The starting design was a 70-residue minibinder against a SWIM-type domain-containing protein from Planctomycetota, and it sat on the target using two strands, a loop and a helix. Every structure and binding effect described here was computed, not measured.

Target sequence: MENVKAPTRTIRLVRPPNADGVGVFCLDIDGKCQFYTFLEIRCEIGGRGFAVHRLGQGELYHVRVGAPENTSCECLGFLRWGRCKHIAGLAALIRKGELPTRL

Starting binder: PPYVTLRFYFPPDDADDDDGPPPAAGRMREVRFDTSWPNSPELIRRLIRLFMRWARRKYGDDADKYFEIQ

Predicted starting complex, target first:
Amino acid sequence: MENVKAPTRTIRLVRPPNADGVGVFCLDIDGKCQFYTFLEIRCEIGGRGFAVHRLGQGELYHVRVGAPENTSCECLGFLRWGRCKHIAGLAALIRKGELPTRL
Amino acid sequence: PPYVTLRFYFPPDDADDDDGPPPAAGRMREVRFDTSWPNSPELIRRLIRLFMRWARRKYGDDADKYFEIQ
């Protein structure tokens, strides 16, 4: 058994997109919630594009979610590993049918 | 459709400061920005700065040789 201390990571839609299209999701990592606002944006280079902002931080991220060649994020984790929590979170919400139809 | 491609290069020996499994030696990562997004030039510069902060710890003064813009 090699995953004794693996972090628990869950995604929850805290607020569905409002009339302006802005929603909130929470990533719960080991019982600590990280809250993000998200807004789907027009994306012409493949995938569904989102502007994502972590509450309590000041930084905005563009995230694309789709087929592997159309998936990316503007964070160091994606650069180093080809994957990150931002992509995983949005992909999970889409897979669960919790987001509106794309723009 | 107009886009900008950034390429970031990771040398074979880059395992020393991450919680996850290290990438395979000699990897390249591409990130594409849709130039129609409002702030793309600013966010491109910010991504480069984020990479450079990490890369200077790894490669020293040669860090700027490990990314390119198409």
């Amino acid at each position: 058994m090699e995953n004794v201390k693996a972090p628990t990571r869950t995604i929850r839609l805290v607020r569905p997109p409002n009339a302006d299209g802005v929603g909130v999701f929470c990533l719960d990592i080991d019982g600590k919630c990280q809250f993000y606002t998200f807004l789907e944006i027009r994306c012409e280079i493949g995938g569904r594009g989102f502007a994502v902002h972590r509450l309590g931080q000041g930084e905005l991220y563009h995230v694309r979610v789709g087929a592997p060649e159309n998936t990316s994020c503007e964070c160091l984790g994606f650069l180093r590993w080809g994957r990150c929590k931002h992509i995983a979170g949005l992909a999970a919400l889409i897979r669960k049918g919790e987001l509106p139809t794309r723009l | 459709p107009p886009y900008v491609t950034l390429r970031f290069y990771f040398p074979p020996d880059d395992a020393d400061d991450d919680d996850g499994p290290p990438p395979a030696a000699g990897r390249m990562r591409e990130v594409r920005f849709d130039t129609s997004w409002p702030n793309s030039p600013e966010l491109i510069r910010r991504l480069i700065r984020l990479f450079m902060r990490w890369a200077r710890r790894k490669y020293g003064d040669d860090a700027d040789k490990y990314f390119e813009i198409q």

The binder's strands met a short target helix, with Phe8, Phe10, Arg29 and Val31 gathered around target Phe78, Leu79 and Arg80. Trp37, in the binder's loop, lay among target Ile41, Cys43, His62 and Arg64. The binder's helix ran from target Leu60 and His62 across to Leu76 and Arg80.

## Mutant 1: Y3Q and L50V

Binding was modelled for Y3Q with L50V, and the pair helped. In the first strand, Gln3 kept the tyrosine's contact with target Ile45. In the helix, the shorter Val50 held target Leu76 but lost Cys75. Elsewhere, binder Arg32 gained a hydrogen bond to the Ile45 backbone and binder Phe33 reached target His62. Neither mutation was tested alone here, and both went into the current lead.

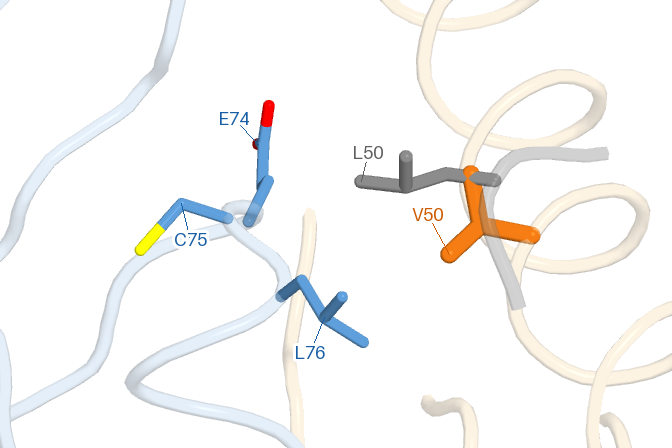
L50V beside target Glu74, Cys75 and Leu76, with the old side chain gray, the new one orange and target residues blue. Only one of the repeated predictions is pictured each time, with dashes for its possible hydrogen bonds; the text goes by what most predictions agree on, which may be fewer bonds.

## Mutant 2: V31A

For predicted binding, V31A was highly detrimental. Val31, in the second strand, had rested against target Phe78, and with alanine the binder had no reliable placement. Removing the branched side chain probably took away needed hydrophobic cover for that ring.

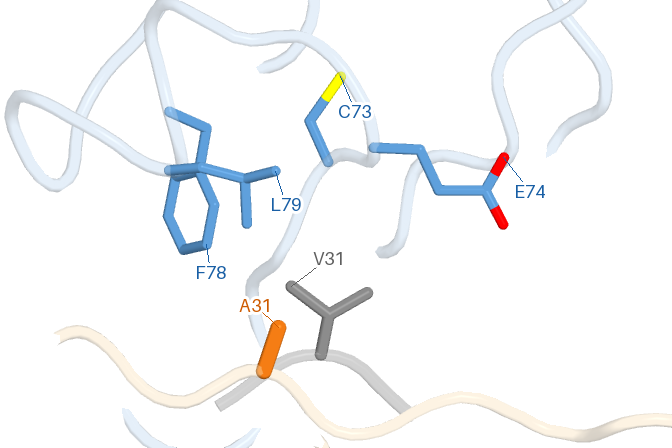
V31A with target Cys73, Glu74, Phe78 and Leu79.

## Mutant 3: E30L and R46T

Computed affinity following E30L and R46T turned out far lower. Glu30, in the second strand, had only grazed target Ser72 and Phe78. Arg46, in the helix, had formed a salt bridge with target Glu59, leaned on Tyr61 and hydrogen-bonded to the Leu60 backbone. No convincing complex remained. Threonine lacks arginine's reach and charge, making it the likelier culprit, though the mutations were not separated.

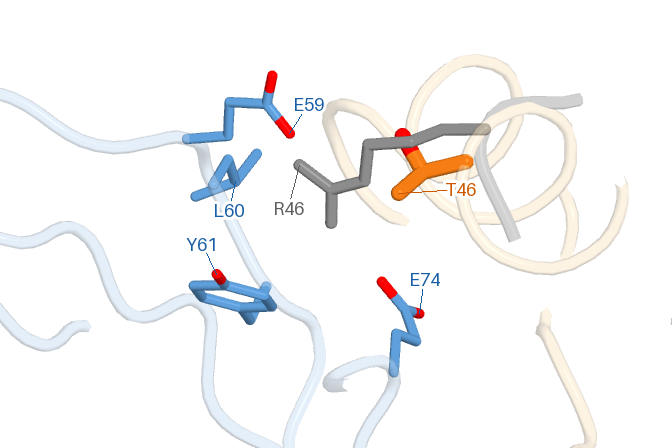
R46T laid onto the earlier pose, near target Glu59, Leu60, Tyr61 and Glu74.

## Mutant 4: R29W

With R29W in place, the binder was predicted to fall far short of the current lead. From the second strand, Arg29 had hydrogen-bonded to the backbone of target Phe78 and Trp81 and touched Leu79 and Gly82. The mutant could not be placed with confidence, perhaps because a rigid indole fitted this helix end poorly.

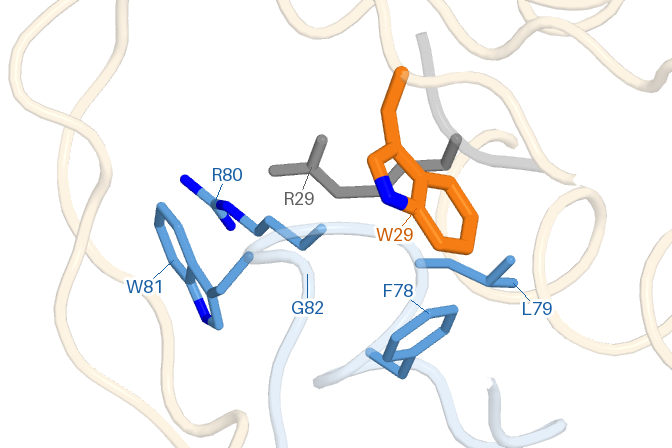
R29W beside the target stretch from Phe78 to Gly82.

## Mutant 5: W37Y

The model suggested that W37Y left affinity far lower than before. The loop tryptophan had nestled among target Ile41, Cys43, Ile45, His62 and Arg64 while hydrogen-bonding to the Arg42 backbone. Tyrosine gave no dependable binding mode. Although aromatic, it has a smaller ring and a differently placed donor, so it probably could not do both jobs.

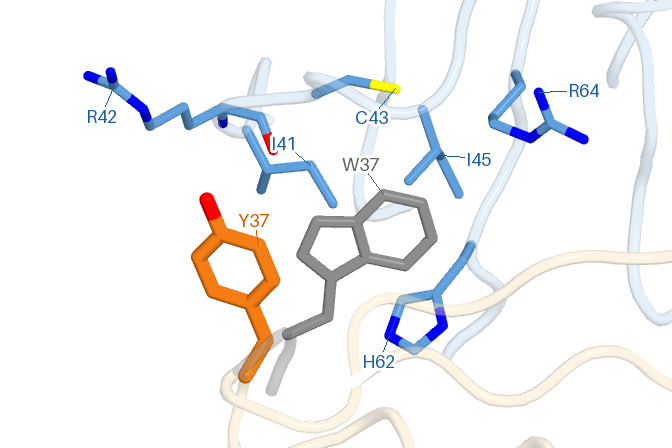
W37Y laid onto the earlier pose, among target Ile41, Arg42, Cys43, Ile45, His62 and Arg64.

## Mutant 6: R32Q and V50F

R32Q and V50F were evaluated together and badly hurt predicted binding. Arg32, in the second strand, had hydrogen-bonded to target Asn70 and the Ile45 backbone, despite lying near the positive Arg64. Binder Val50 had touched target Leu76. The mutant's position was uncertain, and either glutamine's shorter reach or phenylalanine's bulk could have been responsible.

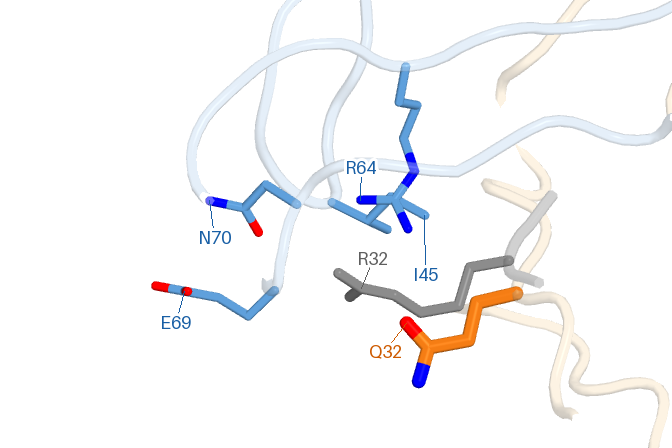
R32Q with target Ile45, Arg64, Glu69 and Asn70.

## Mutant 7: N39F and L43M

As far as modelled binding went, N39F with L43M was very damaging. Asn39, in the loop, had touched target Leu60, while Leu43, in the helix, had met both Leu60 and His62. No trustworthy arrangement emerged. An added ring and a longer side chain may have crowded this patch, but the blame could not be divided.

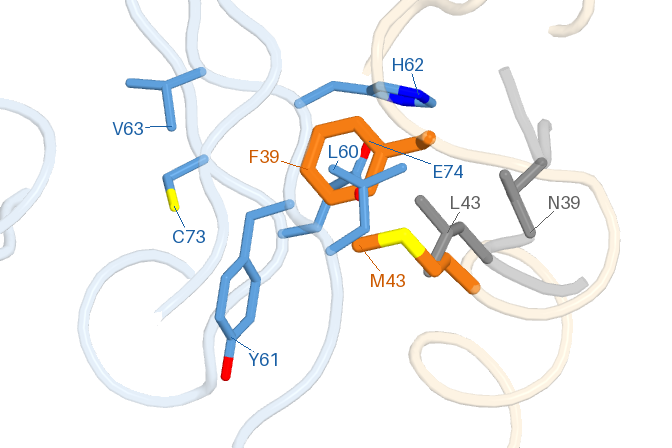
L43M and N39F laid onto the earlier pose, near target Leu60 to Val63, Cys73 and Glu74.

## Mutant 8: L43S

Predicted affinity after L43S came out higher. Leucine's packing against target Leu60 and His62 gave way to hydrogen bonds from serine to the Leu60 backbone and to Glu74. A small hydroxyl-bearing side chain apparently suited these polar groups better than a greasy one. Ser43 joined the current lead.

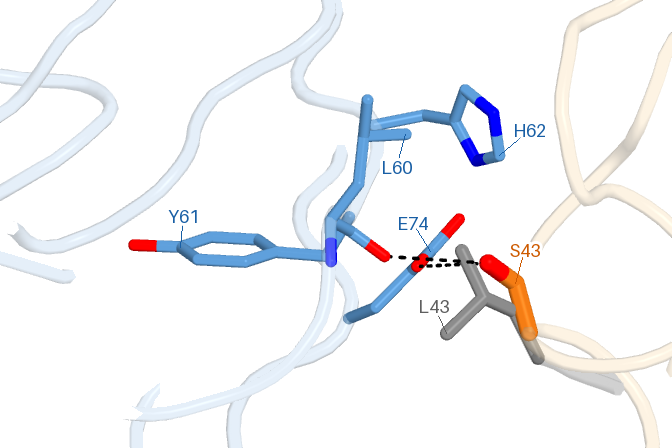
L43S with target Leu60, Tyr61, His62 and Glu74.

## Mutant 9: W37T

Carrying W37T, the binder was expected to underperform the current lead by a wide margin. Trp37 had still spanned the target patch around Ile41 and His62 and bonded to the Arg42 backbone, whereas threonine yielded no credible complex. As with tyrosine, the likely problem was losing the broad indole and its donor.

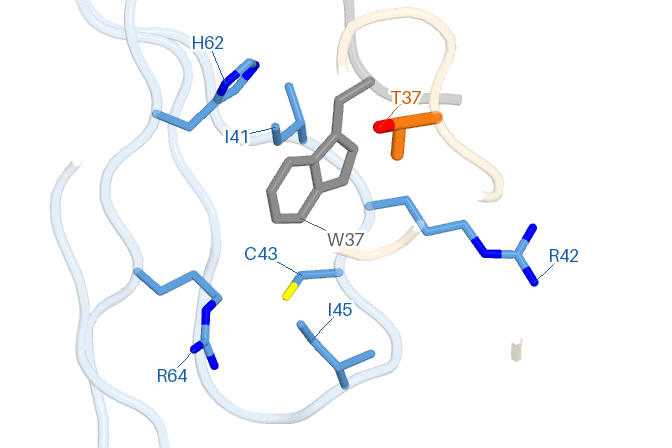
W37T among target Ile41, Arg42, Cys43, Ile45, His62 and Arg64.

## Mutant 10: R29Y and V31L

The calculations indicated that R29Y with V31L left affinity much lower. Both original strand residues had touched target Phe78, and Arg29 had also bonded to the backbone of Phe78 and Leu79. The mutant found no settled position. Tyrosine may have repeated tryptophan's poor fit, although the larger leucine could also have interfered.

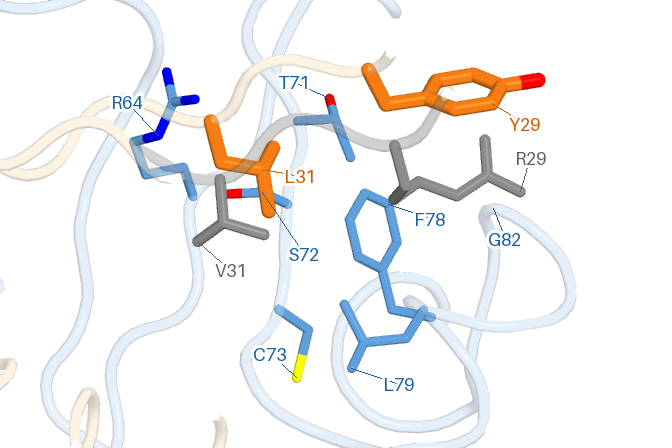
R29Y and V31L laid onto the earlier pose, near target residues including Phe78, Leu79 and Gly82.

## Mutant 11: P1Y

Binding was computed for P1Y, which hurt it severely. The binder's N-terminal proline had touched target Glu44, while tyrosine made no lasting contact. Binder Val31 also lost target Phe78, and binder Arg46 stopped packing against Glu59. Those distant losses may have mattered, though the contacts did not explain how a terminal change caused them.

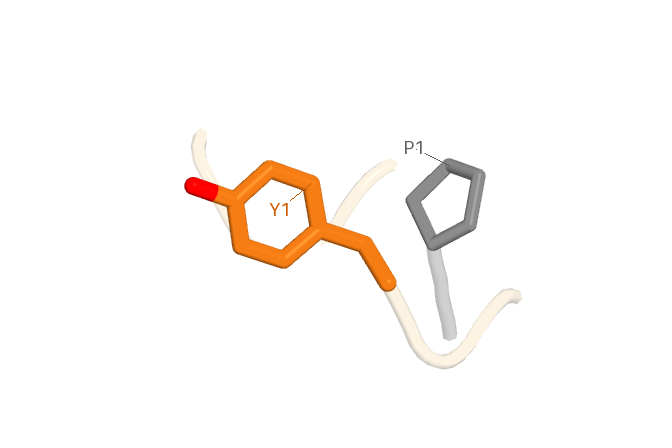
P1Y with the old binder laid onto the new pose and no target residue close enough to draw.

## Mutant 12: V50L

In terms of predicted binding, V50L was beneficial. Restoring the starting leucine kept target Leu76 and regained Cys75, while binder Asn39 picked up target Leu60. The extra reach probably filled this hydrophobic spot better, which suggested that the first mutant had improved despite its valine. Leu50 was carried forward.

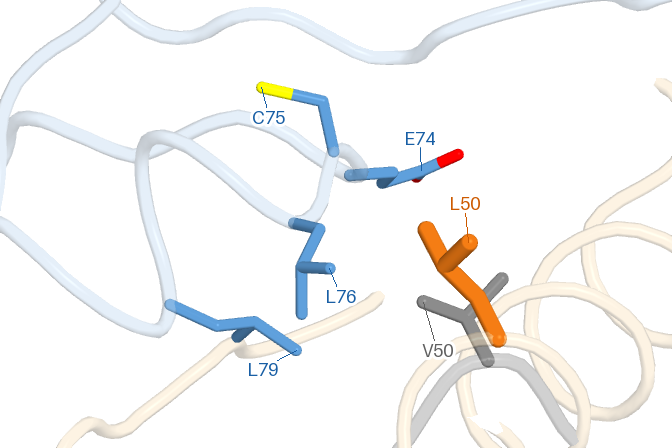
V50L with target Glu74, Cys75, Leu76 and Leu79.

## Mutant 13: F33R

Modelled affinity following F33R turned out far lower. Phe33, in the second strand, had lain against target Glu74, but arginine met Leu79 instead of pairing with that acid. The binder shifted, and its Arg29 gave up packing on target Phe78 and Leu79 for contacts with Arg80 and Trp81. The phenyl ring seemed to have helped hold the binder in register.

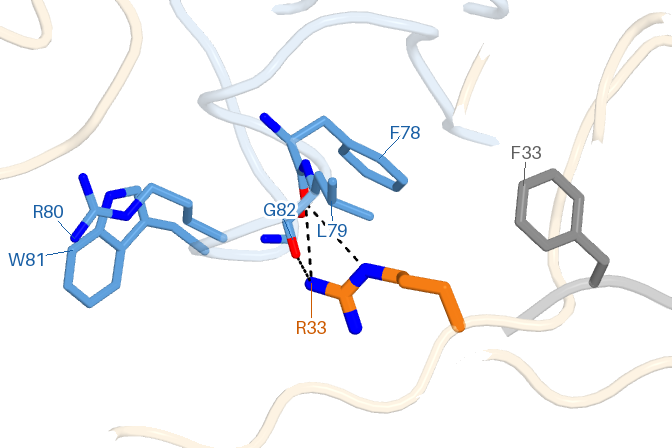
F33R with the old binder laid onto the new pose, beside target Phe78 to Gly82.

## Mutant 14: R29E

With R29E in place, the binder trailed the current lead badly in the predictions. Arg29 had donated hydrogen bonds to the backbone of target Phe78 and Leu79, and glutamate produced no well-defined complex. A helix's C-terminal end exposes carbonyl oxygens, which would plausibly repel a carboxylate.

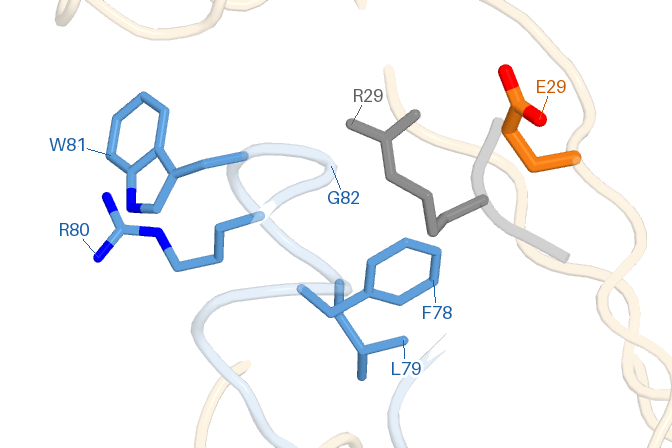
R29E laid onto the earlier pose, beside target Phe78 to Gly82.

## Mutant 15: S40A

The model suggested that S40A left affinity higher than before. Serine and alanine alike only brushed target His62 from the start of the binder's helix. Elsewhere, binder Asp19 gained contact with target Trp81, and binder Arg46 lost a salt bridge to Glu74. These contacts offered no clear explanation, though alanine's liking for helices might have contributed. Ala40 entered the current lead.

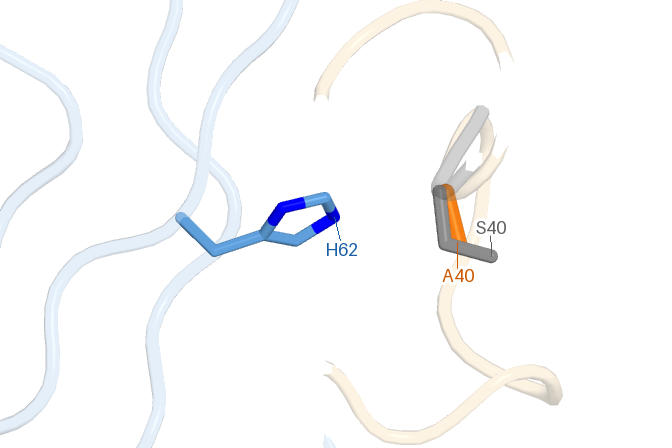
S40A beside target His62.

## Mutant 16: G20D and R29V

Binding was predicted for G20D with R29V, which neither helped nor hurt appreciably. Val29 kept the packing against target Phe78 and Leu79 without arginine's hydrogen bonds. In a binder loop, where glycine had made no stable contact, Asp20 formed a salt bridge with target Arg80 and touched Trp81, which binder Asp19 released. Binder Arg27 also reached Arg80 and bonded to the Leu79 backbone. These gains may have offset the losses, but neither mutation was kept.

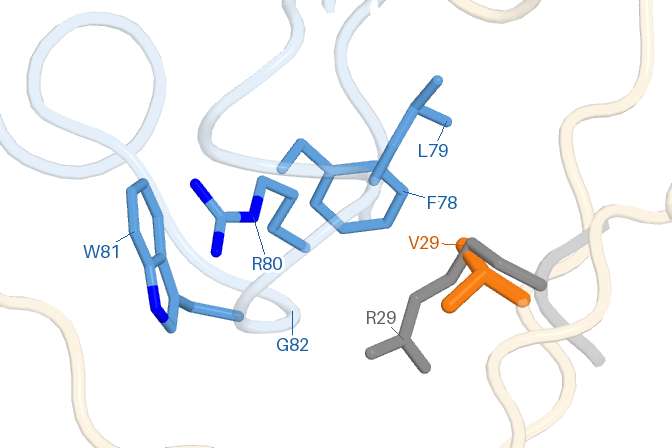
R29V beside target Phe78 to Gly82.

## Mutant 17: D34I and R46W

For computed binding, D34I with R46W was strongly detrimental. Asp34, in the second strand, had scarcely reached target Ile45, while binder Arg46 had rested against Glu59. The mutant's placement was unreliable. A bulky neutral ring may have suited that acidic neighbour poorly, but D34I could not be ruled out.

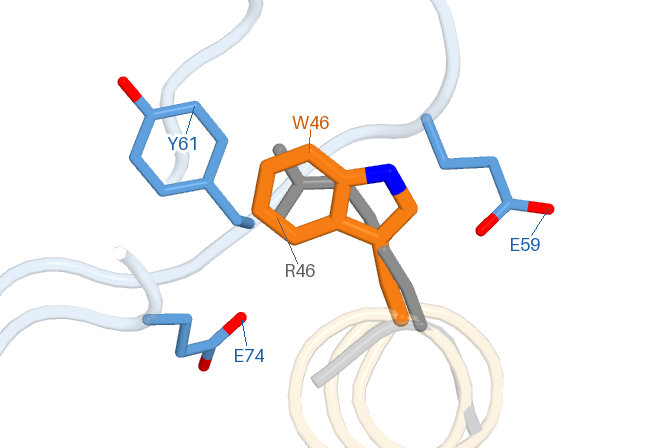
R46W laid onto the earlier pose, near target Glu59, Tyr61 and Glu74.

## Mutant 18: W54Y

Predicted affinity following W54Y was essentially unchanged. At this helix position, tyrosine met target Leu76 and Arg80 as tryptophan had, although binder Asp19 lost target Trp81. A smaller aromatic ring was apparently enough here. The current lead retained Trp54.

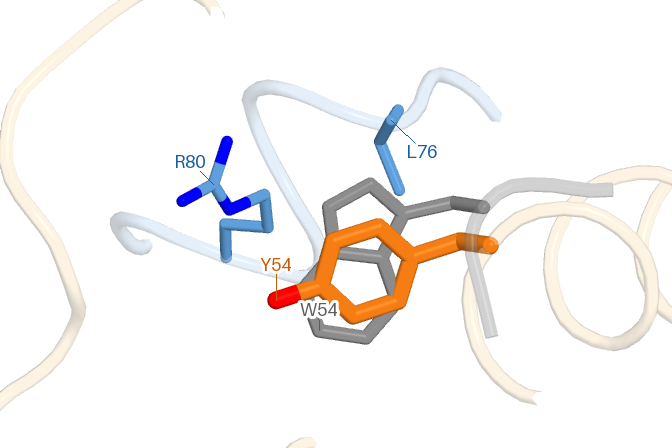
W54Y with target Leu76 and Arg80.

## The resulting design and what the target favored

The best design carried Y3Q, S40A and L43S, with position 50 back at leucine. It was predicted to bind far better than the start, through a confidently modelled interface.

Final binder: PPQVTLRFYFPPDDADDDDGPPPAAGRMREVRFDTSWPNAPESIRRLIRLFMRWARRKYGDDADKYFEIQ

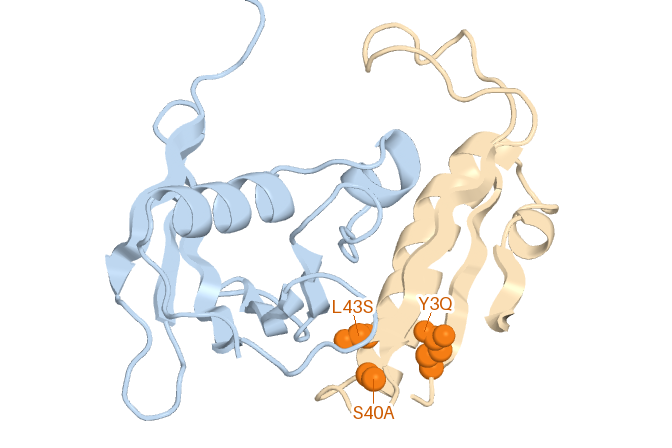
The whole final complex, with the target pale blue, the binder pale orange and side chains that differ from the start as orange spheres.

The predictions favored tryptophan at binder position 37, covering the target patch around Ile41 and His62, where neither tyrosine nor threonine would do. Around the target helix they favored hydrophobic side chains of sufficient reach, with Val31 on target Phe78 and Leu50 on Cys75 and Leu76, supported by Phe33 against Glu74. Position 54 accepted tryptophan or tyrosine. Binder Phe8, Phe10, Leu47 and Phe51 surrounded target Leu79 but were never varied.

Among polar contacts, the predictions favored a small serine at 43 facing the target Leu60 backbone, and Arg29 at the end of the target helix. Valine at 29 was tolerated alongside G20D, the only setting in which it was tried. Arg32 and Arg46 looked worth keeping, though that evidence came only from double mutants, while Pro1 and Ala40 were preferred for less obvious reasons. The main things to avoid were an aromatic or acidic residue at 29, arginine at 33, and trimming the side chain at 31, 37 or 50.